A tyrosine, flanked by nonpolar side chains and a run of acidic ones, sits amid the largely helical binding site on the target, a bacterial addiction module antidote protein.

Target sequence: MNSGTSRPHDEAVVEMLKADPEFANEYLAVALEQADQPGGQQALLAALRHIAEAQGMSAVAERAGMPRESLYRALSPRGNPTLKTWLAVLNATGLHLSVVRPH

Starting sequence of the 65-residue minibinder: QDIEEEILEVIDFLRSEGHDEKASDLAELVKEIKKEMFENPDEEDFRQKRILVKAMKAMVKRLER

The two are predicted to dock like this:
């Protein structure tokens, strides 16, 4: 039960991710494609935050090896996680990055 | 292209394929997107919504397979 100030559309996104965990793949992939655009870094953090919330922030934090409060702060709208932190959270949610060459 | 129209097409598809729970979740999202666009949110907030819509279209393509 969320007791915080979550916005209603955030809750809807989280419920979609719980109902269809593979949506996390599409969601994060699109966020990564646009990460270098205006607002893209914040949107990328929001996408990973929604994915982590769908799995449970306490459980994700435990798997990532960090305190729950640190995870919340890293993925907040004002967060600026290190690459190491970003990767740890991503792996804790069960996702793996790969890259392709344009040519 | 109108974000609301794109989401409504996704909702129609999901209902036609028997994914009523996902369709209901998306219907709620459409309502919130309209409200937030009316309130004139900043560029970063619009980016998040555009990403969600495009991701949902990719989800539909996966479910069609």
């Amino acid at each position: 039960m969320n007791s915080g100030t979550s916005r209603p559309h955030d809750e809807a996104v989280v419920e979609m991710l719980k109902a269809d965990p593979e949506f996390a793949n599409e969601y994060l992939a699109v966020a990564l494609e646009q990460a270098d655009q205006p607002g893209g870094q914040q949107a990328l953090l929001a996408a990973l935050r929604h994915i982590a919330e769908a799995q449970g922030m306490s459980a994700v934090a435990e798997r990532a090896g960090m305190p729950r409060e640190s995870l919340y702060r890293a993925l907040s709208p004002r967060g600026n996680p290190t690459l190491k932190t970003w990767l740890a959270v991503l792996n804790a949610t069960g996702l793996h990055l790969s890259v392709v060459r344009p040519h | 292209q109108d974000i609301e129209e794109e989401i409504l097409e996704v909702i129609d598809f999901l209902r036609s394929e028997g994914h009523d729970e996902k369709a209901s979740d998306l219907a709620e999202l459409v309502k919130e997107i309209k409200k937030e666009m009316f309130e004139n949110p900043d560029e970063e907030d619009f980016r998040q919504k555009r990403i969600l819509v495009k991701a949902m279209k990719a989800m539909v393509k996966r479910l069609e397979r």

All structures and binding effects here are computed predictions, not measurements. Each variant makes replacements in the binder's parent sequence, meaning the best design so far, which meets the target through its second and third helices.

Is binding to the target preserved in the M56->I variant? Yes, it is predicted to be essentially preserved. On the binder's third helix, isoleucine rests against target M16 and F23 just as methionine does, so one nonpolar side chain seems to stand in for another. The parent sequence keeps M56.

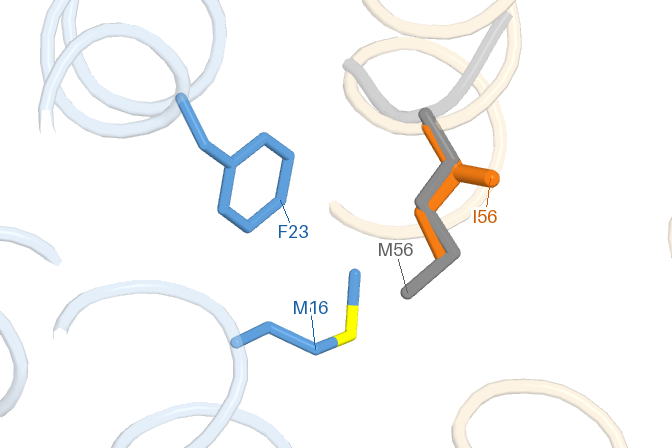
M56->I beside target M16 and F23, with the old side chain gray, the new one orange and target residues blue. In every panel, a dashed line is a polar contact in that particular model; the text counts only contacts that most of the models share.

Could you tell me whether R62->K tends to improve or spoil binding? It tends to spoil predicted binding. Near the end of the third helix, arginine forms salt bridges with target D20, E22 and E26, while lysine reaches only E26. The charge is unchanged, so arginine's broad guanidinium group probably spans this acidic cluster better.

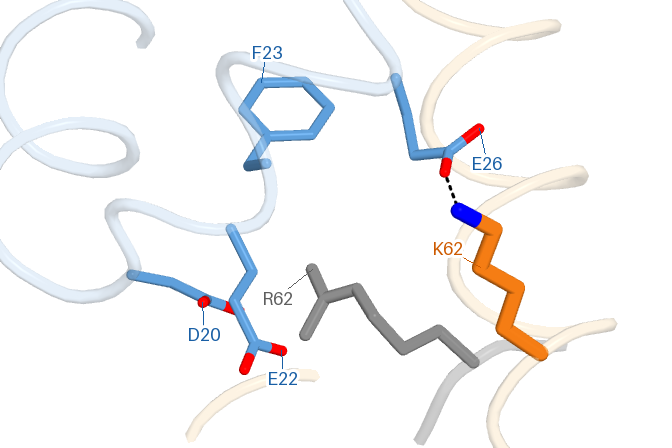
R62->K with target D20, E22, F23 and E26.

What happens to binding in the L29->M/E36->G/A58->E variant? It likely stays put, by prediction. On the second helix, methionine retains leucine's contact with target H9, while glycine gives up a hydrogen bond to that histidine. On the third, glutamate lies against target E26 as alanine does. Individual effects could be offsetting one another, and none of these replacements is kept.

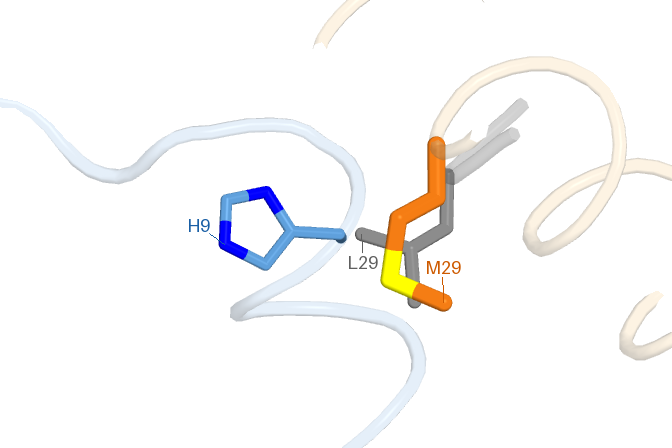
L29->M near target H9, with the old binder laid onto the new pose.

Consider R62->I. Does it raise, lower, or preserve binding? It sharply lowers predicted binding. The variant cannot be placed reliably on the target, so its contacts are unknown. A short, uncharged side chain cannot make arginine's salt bridges, which plausibly explains the loss.

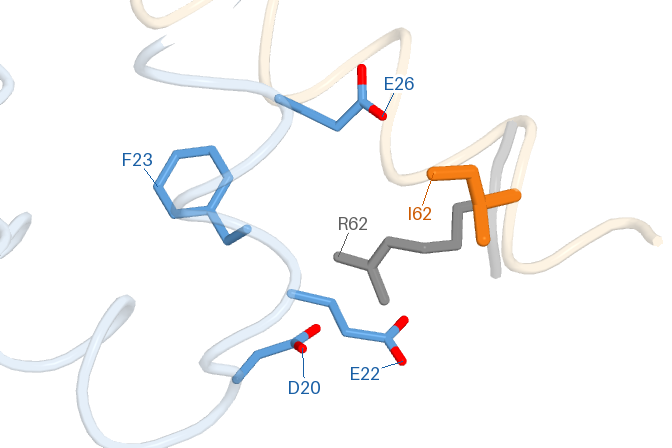
R62->I and target residues D20, E22, F23 and E26.

Is binding preserved in the Q48->E variant? Yes, the prediction is about the same. The third-helix glutamine touches target A43 and A46. Glutamate keeps the A46 contact, pairs with target R7 and hydrogen-bonds to target H9, but also approaches the target's negatively charged D10. Repulsion may cancel the gains, and the parent sequence retains Q48.

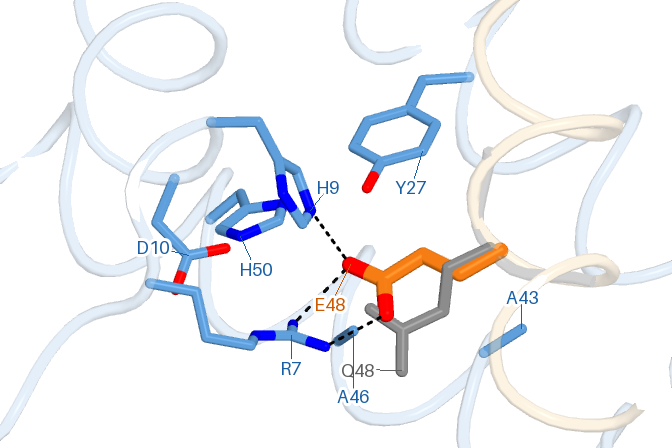
Q48->E among target R7, H9, D10, A43 and A46.

Would you say D25->Q/D45->T/L52->V tends to improve or spoil binding? It seems to do neither in the model. Binder position 25 loses touch with target M16, and position 45 loses its salt bridge to target R7. Valine maintains leucine's contacts with target V13 and Y27, while binder Q48 gains a hydrogen bond to that tyrosine, perhaps compensating. The parent sequence is unchanged.

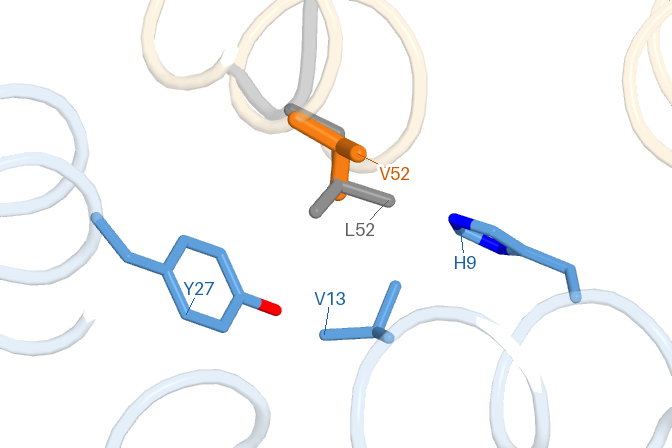
L52->V with target H9, V13 and Y27.

What happens to binding in the A55->G variant? It is expected to go down. Midway along the third helix, alanine nestles against target F23, E26 and Y27, whereas glycine only grazes target Y27 and V30. The binder shifts, and its R47 loses hydrogen bonds to target Q34 and the P38 backbone. The methyl group probably helps both to seat and to stiffen the helix.

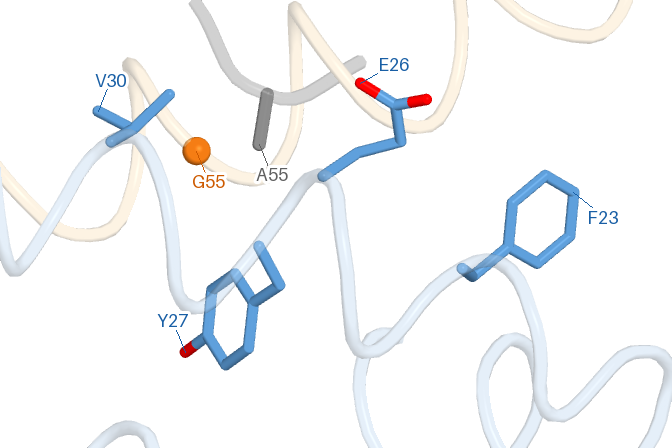
A55->G facing target F23, E26, Y27 and V30.

Consider D25->M. Does it raise, lower, or preserve binding? It raises predicted binding. The second-helix aspartate touches target M16, and methionine extends that contact to target A19. A flexible, nonpolar side chain presumably suits this greasy patch better than a carboxylate does. M25 enters the parent sequence.

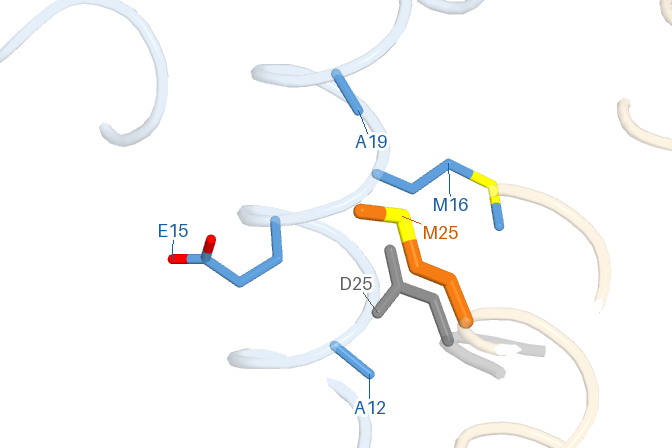
D25->M beside target A12, E15, M16 and A19.

Is binding preserved in the E32->I/K49->Y/I51->V variant? Preserved and improved, according to the prediction. Isoleucine takes over glutamate's contacts with target P8 and H9, and tyrosine settles against that histidine, which lysine hardly reaches. Valine keeps the contacts of binder I51 with target Y27, V30, A31 and Q34. Better enclosure of the histidine is a plausible cause, though no single replacement can be credited. All three are carried forward.

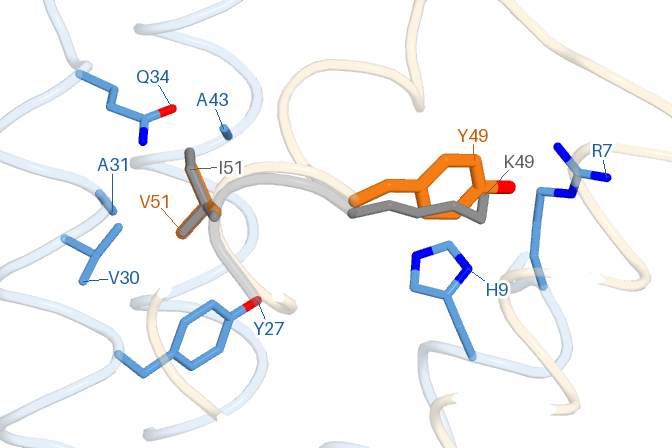
I51->V and K49->Y with target H9, Y27, V30, A31 and Q34.

Could you tell me whether E36->I/R47->I/A58->V tends to improve or spoil binding? It tends to spoil modelled binding. Binder position 36 forfeits its hydrogen bonds to target H9. Position 47 still touches target Q37 and G39 but no longer bonds to Q34 or the P38 backbone. Valine, like alanine, meets target E26. The lost hydrogen bonds are likely culprits, although their effects cannot be separated.

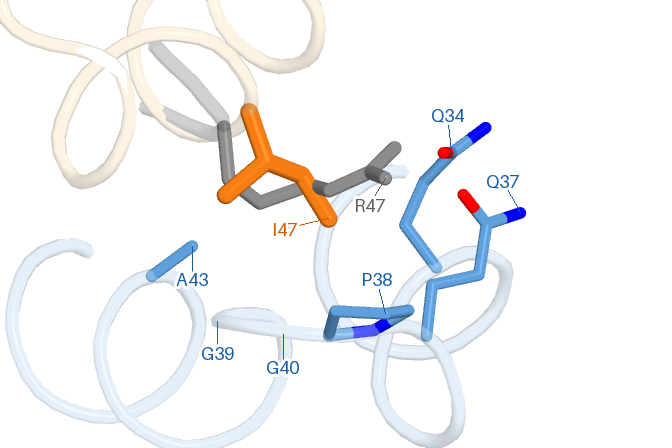
R47->I near target Q34, Q37, P38, G39 and A43.

What happens to binding in the A58->G variant? It is predicted to stay put. Glycine keeps only a trace of alanine's contact with target E26, while binder A55 picks up contact with that glutamate. This methyl group appears dispensable, but with no gain the parent sequence keeps it.

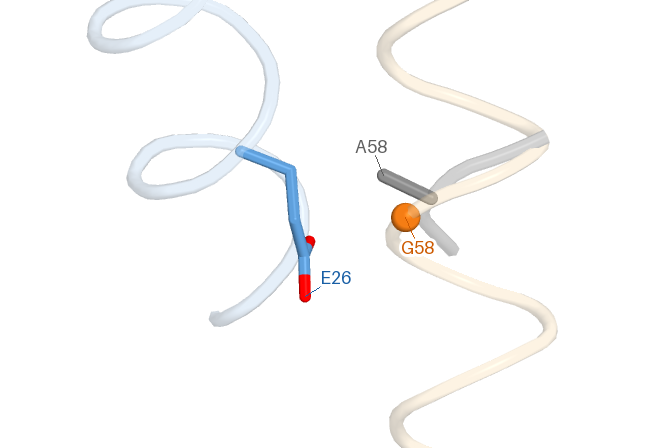
A58->G next to target E26.

Consider L52->Q. Does it raise, lower, or preserve binding? It lowers computed binding. Like the third-helix leucine, glutamine contacts target V13 and Y27, and it even adds a hydrogen bond to the tyrosine. Burying a polar amide probably costs more than that bond repays, which fits the earlier tolerance of a variant with valine here.

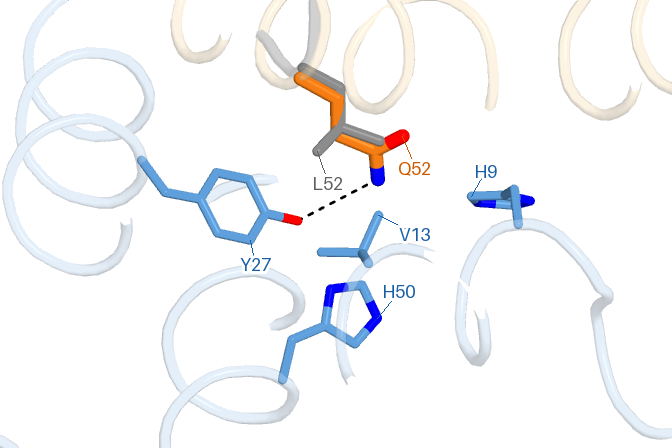
L52->Q among target H9, V13, Y27 and H50.

Is binding preserved in the L29->A variant? No, it is predicted to be reduced. From the second helix, leucine covers target H9, V13 and M16, while alanine merely brushes target A12 and M16. Nonpolar bulk seems to matter here, and the methionine in an earlier variant would also supply it.

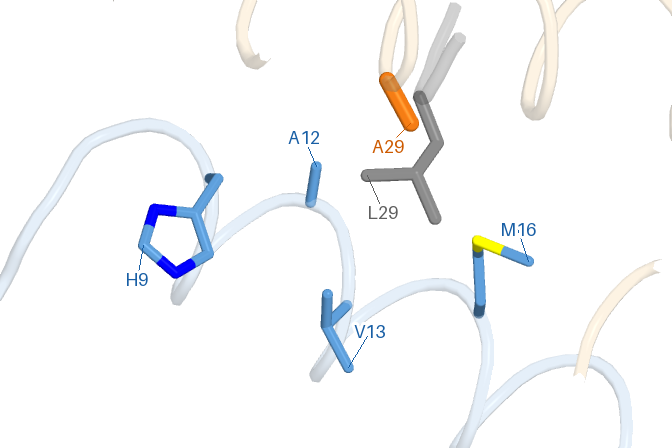
L29->A with target H9, A12, V13 and M16.

Would you say K22->N tends to improve or spoil binding? It seems to do neither in the prediction. Lysine, early in the second helix, forms a salt bridge with target D20, which asparagine scarcely contacts. That ion pair may be too exposed to water to contribute much. The parent sequence keeps K22.

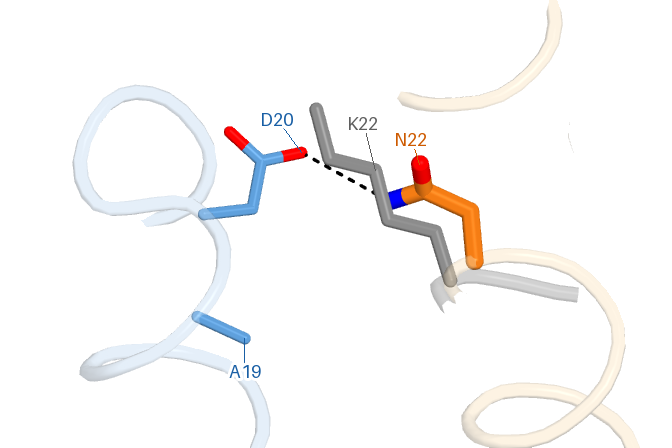
K22->N beside target A19 and D20.

What happens to binding when M56->I is made in the present parent sequence? It is expected to go up. Methionine now only skims target F23, having lost contact with target M16 when binder M25 arrived. Isoleucine engages both target residues, although binder L29 and M59 give up some contact. The once neutral replacement may help because there is now a gap to fill, and I56 is kept.

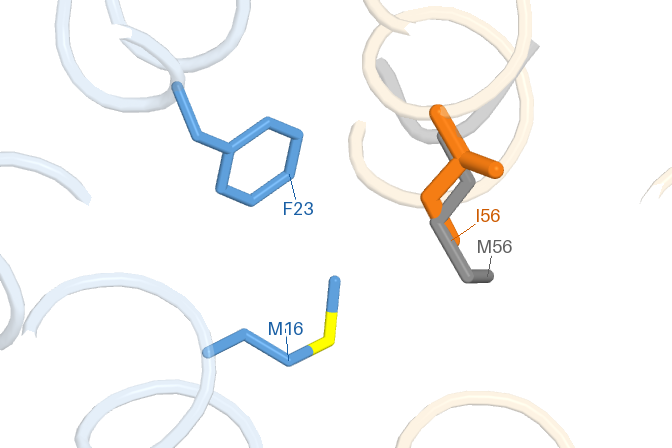
M56->I with target M16 and F23.

Consider R62->F. Does it raise, lower, or preserve binding? It lowers predicted binding greatly. Phenylalanine finds no lasting contact, and the salt bridges to target D20, E22 and E26 disappear. As with isoleucine, bulk without positive charge appears to offer this acidic cluster little.

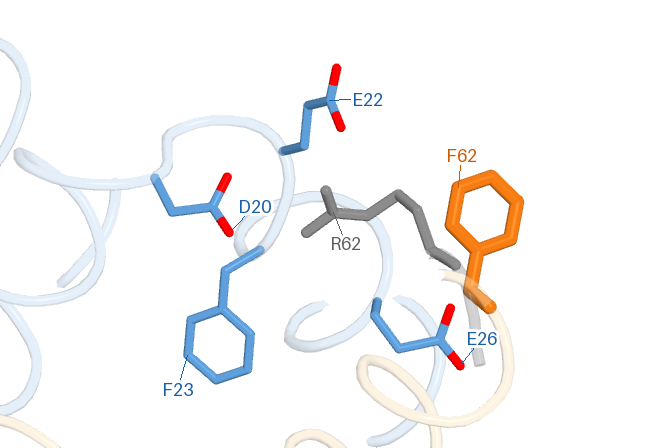
R62->F near target D20, E22, F23 and E26.

Is binding preserved in the A58->R variant? No, it is much reduced in the model. Arginine retains alanine's contact with target E26, reaches target V30 and forms a salt bridge with target E33. These contacts look favorable and do not explain the loss.

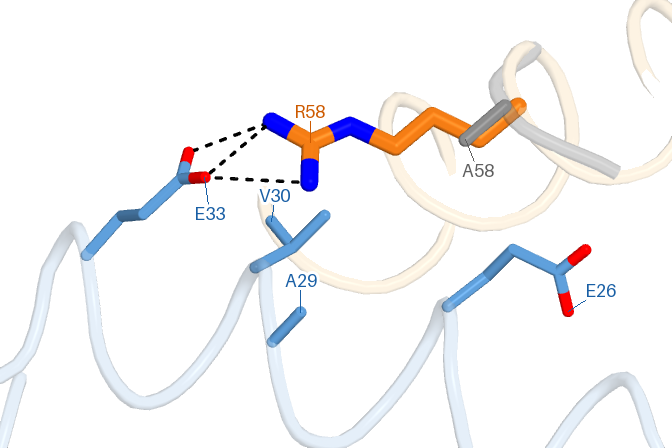
A58->R alongside target E26, A29, V30 and E33.

Could you tell me whether E44->D tends to improve or spoil binding? It is predicted to do neither. At the start of the third helix, glutamate has no persistent target partner, and aspartate only grazes target Q42. The position seems peripheral, and the parent sequence retains E44.

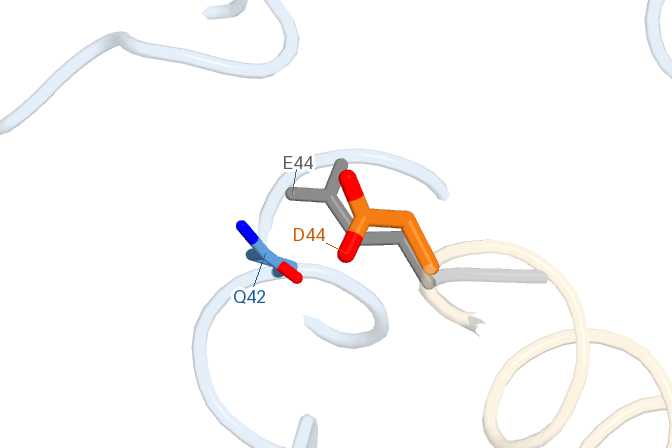
E44->D near target Q42.

What happens to binding in the K22->R/R47->A/A58->R variant? Predicted binding goes down. Binder R22 preserves the salt bridge to target D20. Alanine at position 47 touches only target G39, surrendering hydrogen bonds to Q34, Q37 and the P38 backbone. Binder R58 leaves target E26 for V30 and E33, while binder K54 loses its own bridge to E33. A58->R is unfavorable alone, so the loss cannot be pinned on R47->A.

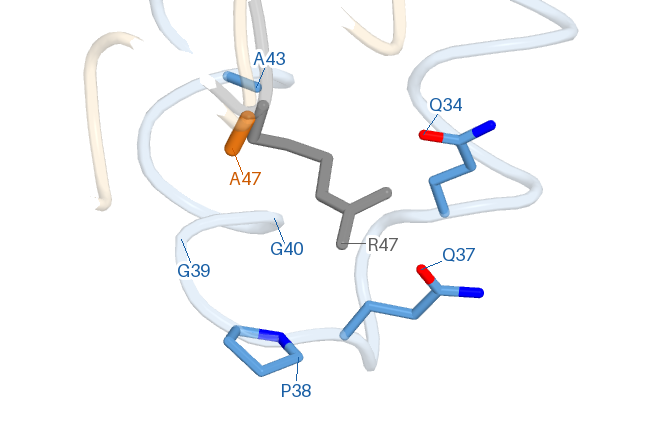
R47->A with target Q34, Q37, P38, G39 and A43.

The best design overall carries D25->M/E32->I/K49->Y/I51->V/M56->I. It is predicted to bind far better than the starting design, and its interface is modelled with confidence.

Final sequence: QDIEEEILEVIDFLRSEGHDEKASMLAELVKIIKKEMFENPDEEDFRQYRVLVKAIKAMVKRLER

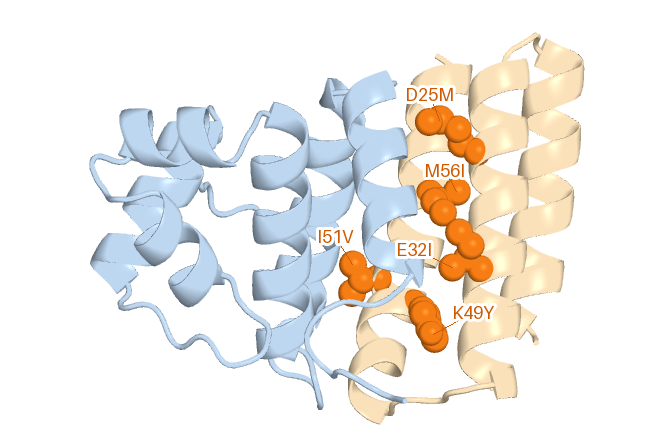
The final complex, with the target pale blue, the binder pale orange and side chains that differ from the start as orange spheres.

Against this target, the predictions favor a nonpolar core with polar contacts at its ends. The clearest preference is arginine at binder position 62, facing target D20, E22 and E26. In the core they favor binder M25 and I56 around target M16 and F23, alanine at 55, and sizeable nonpolar side chains at 29 and 52. Binder I32, Y49 and V51 are supported only as a group, as are the hydrogen bonds from binder E36 to target H9 and from binder R47 to target Q34 and the adjoining loop.

Binder positions 22 and 44 appear more forgiving. The predictions disfavor replacing R62, even with lysine, as well as shrinking L29 or A55, making position 52 polar, or putting arginine at 58. They also suggest retrying a neutral core replacement once its neighbors have changed.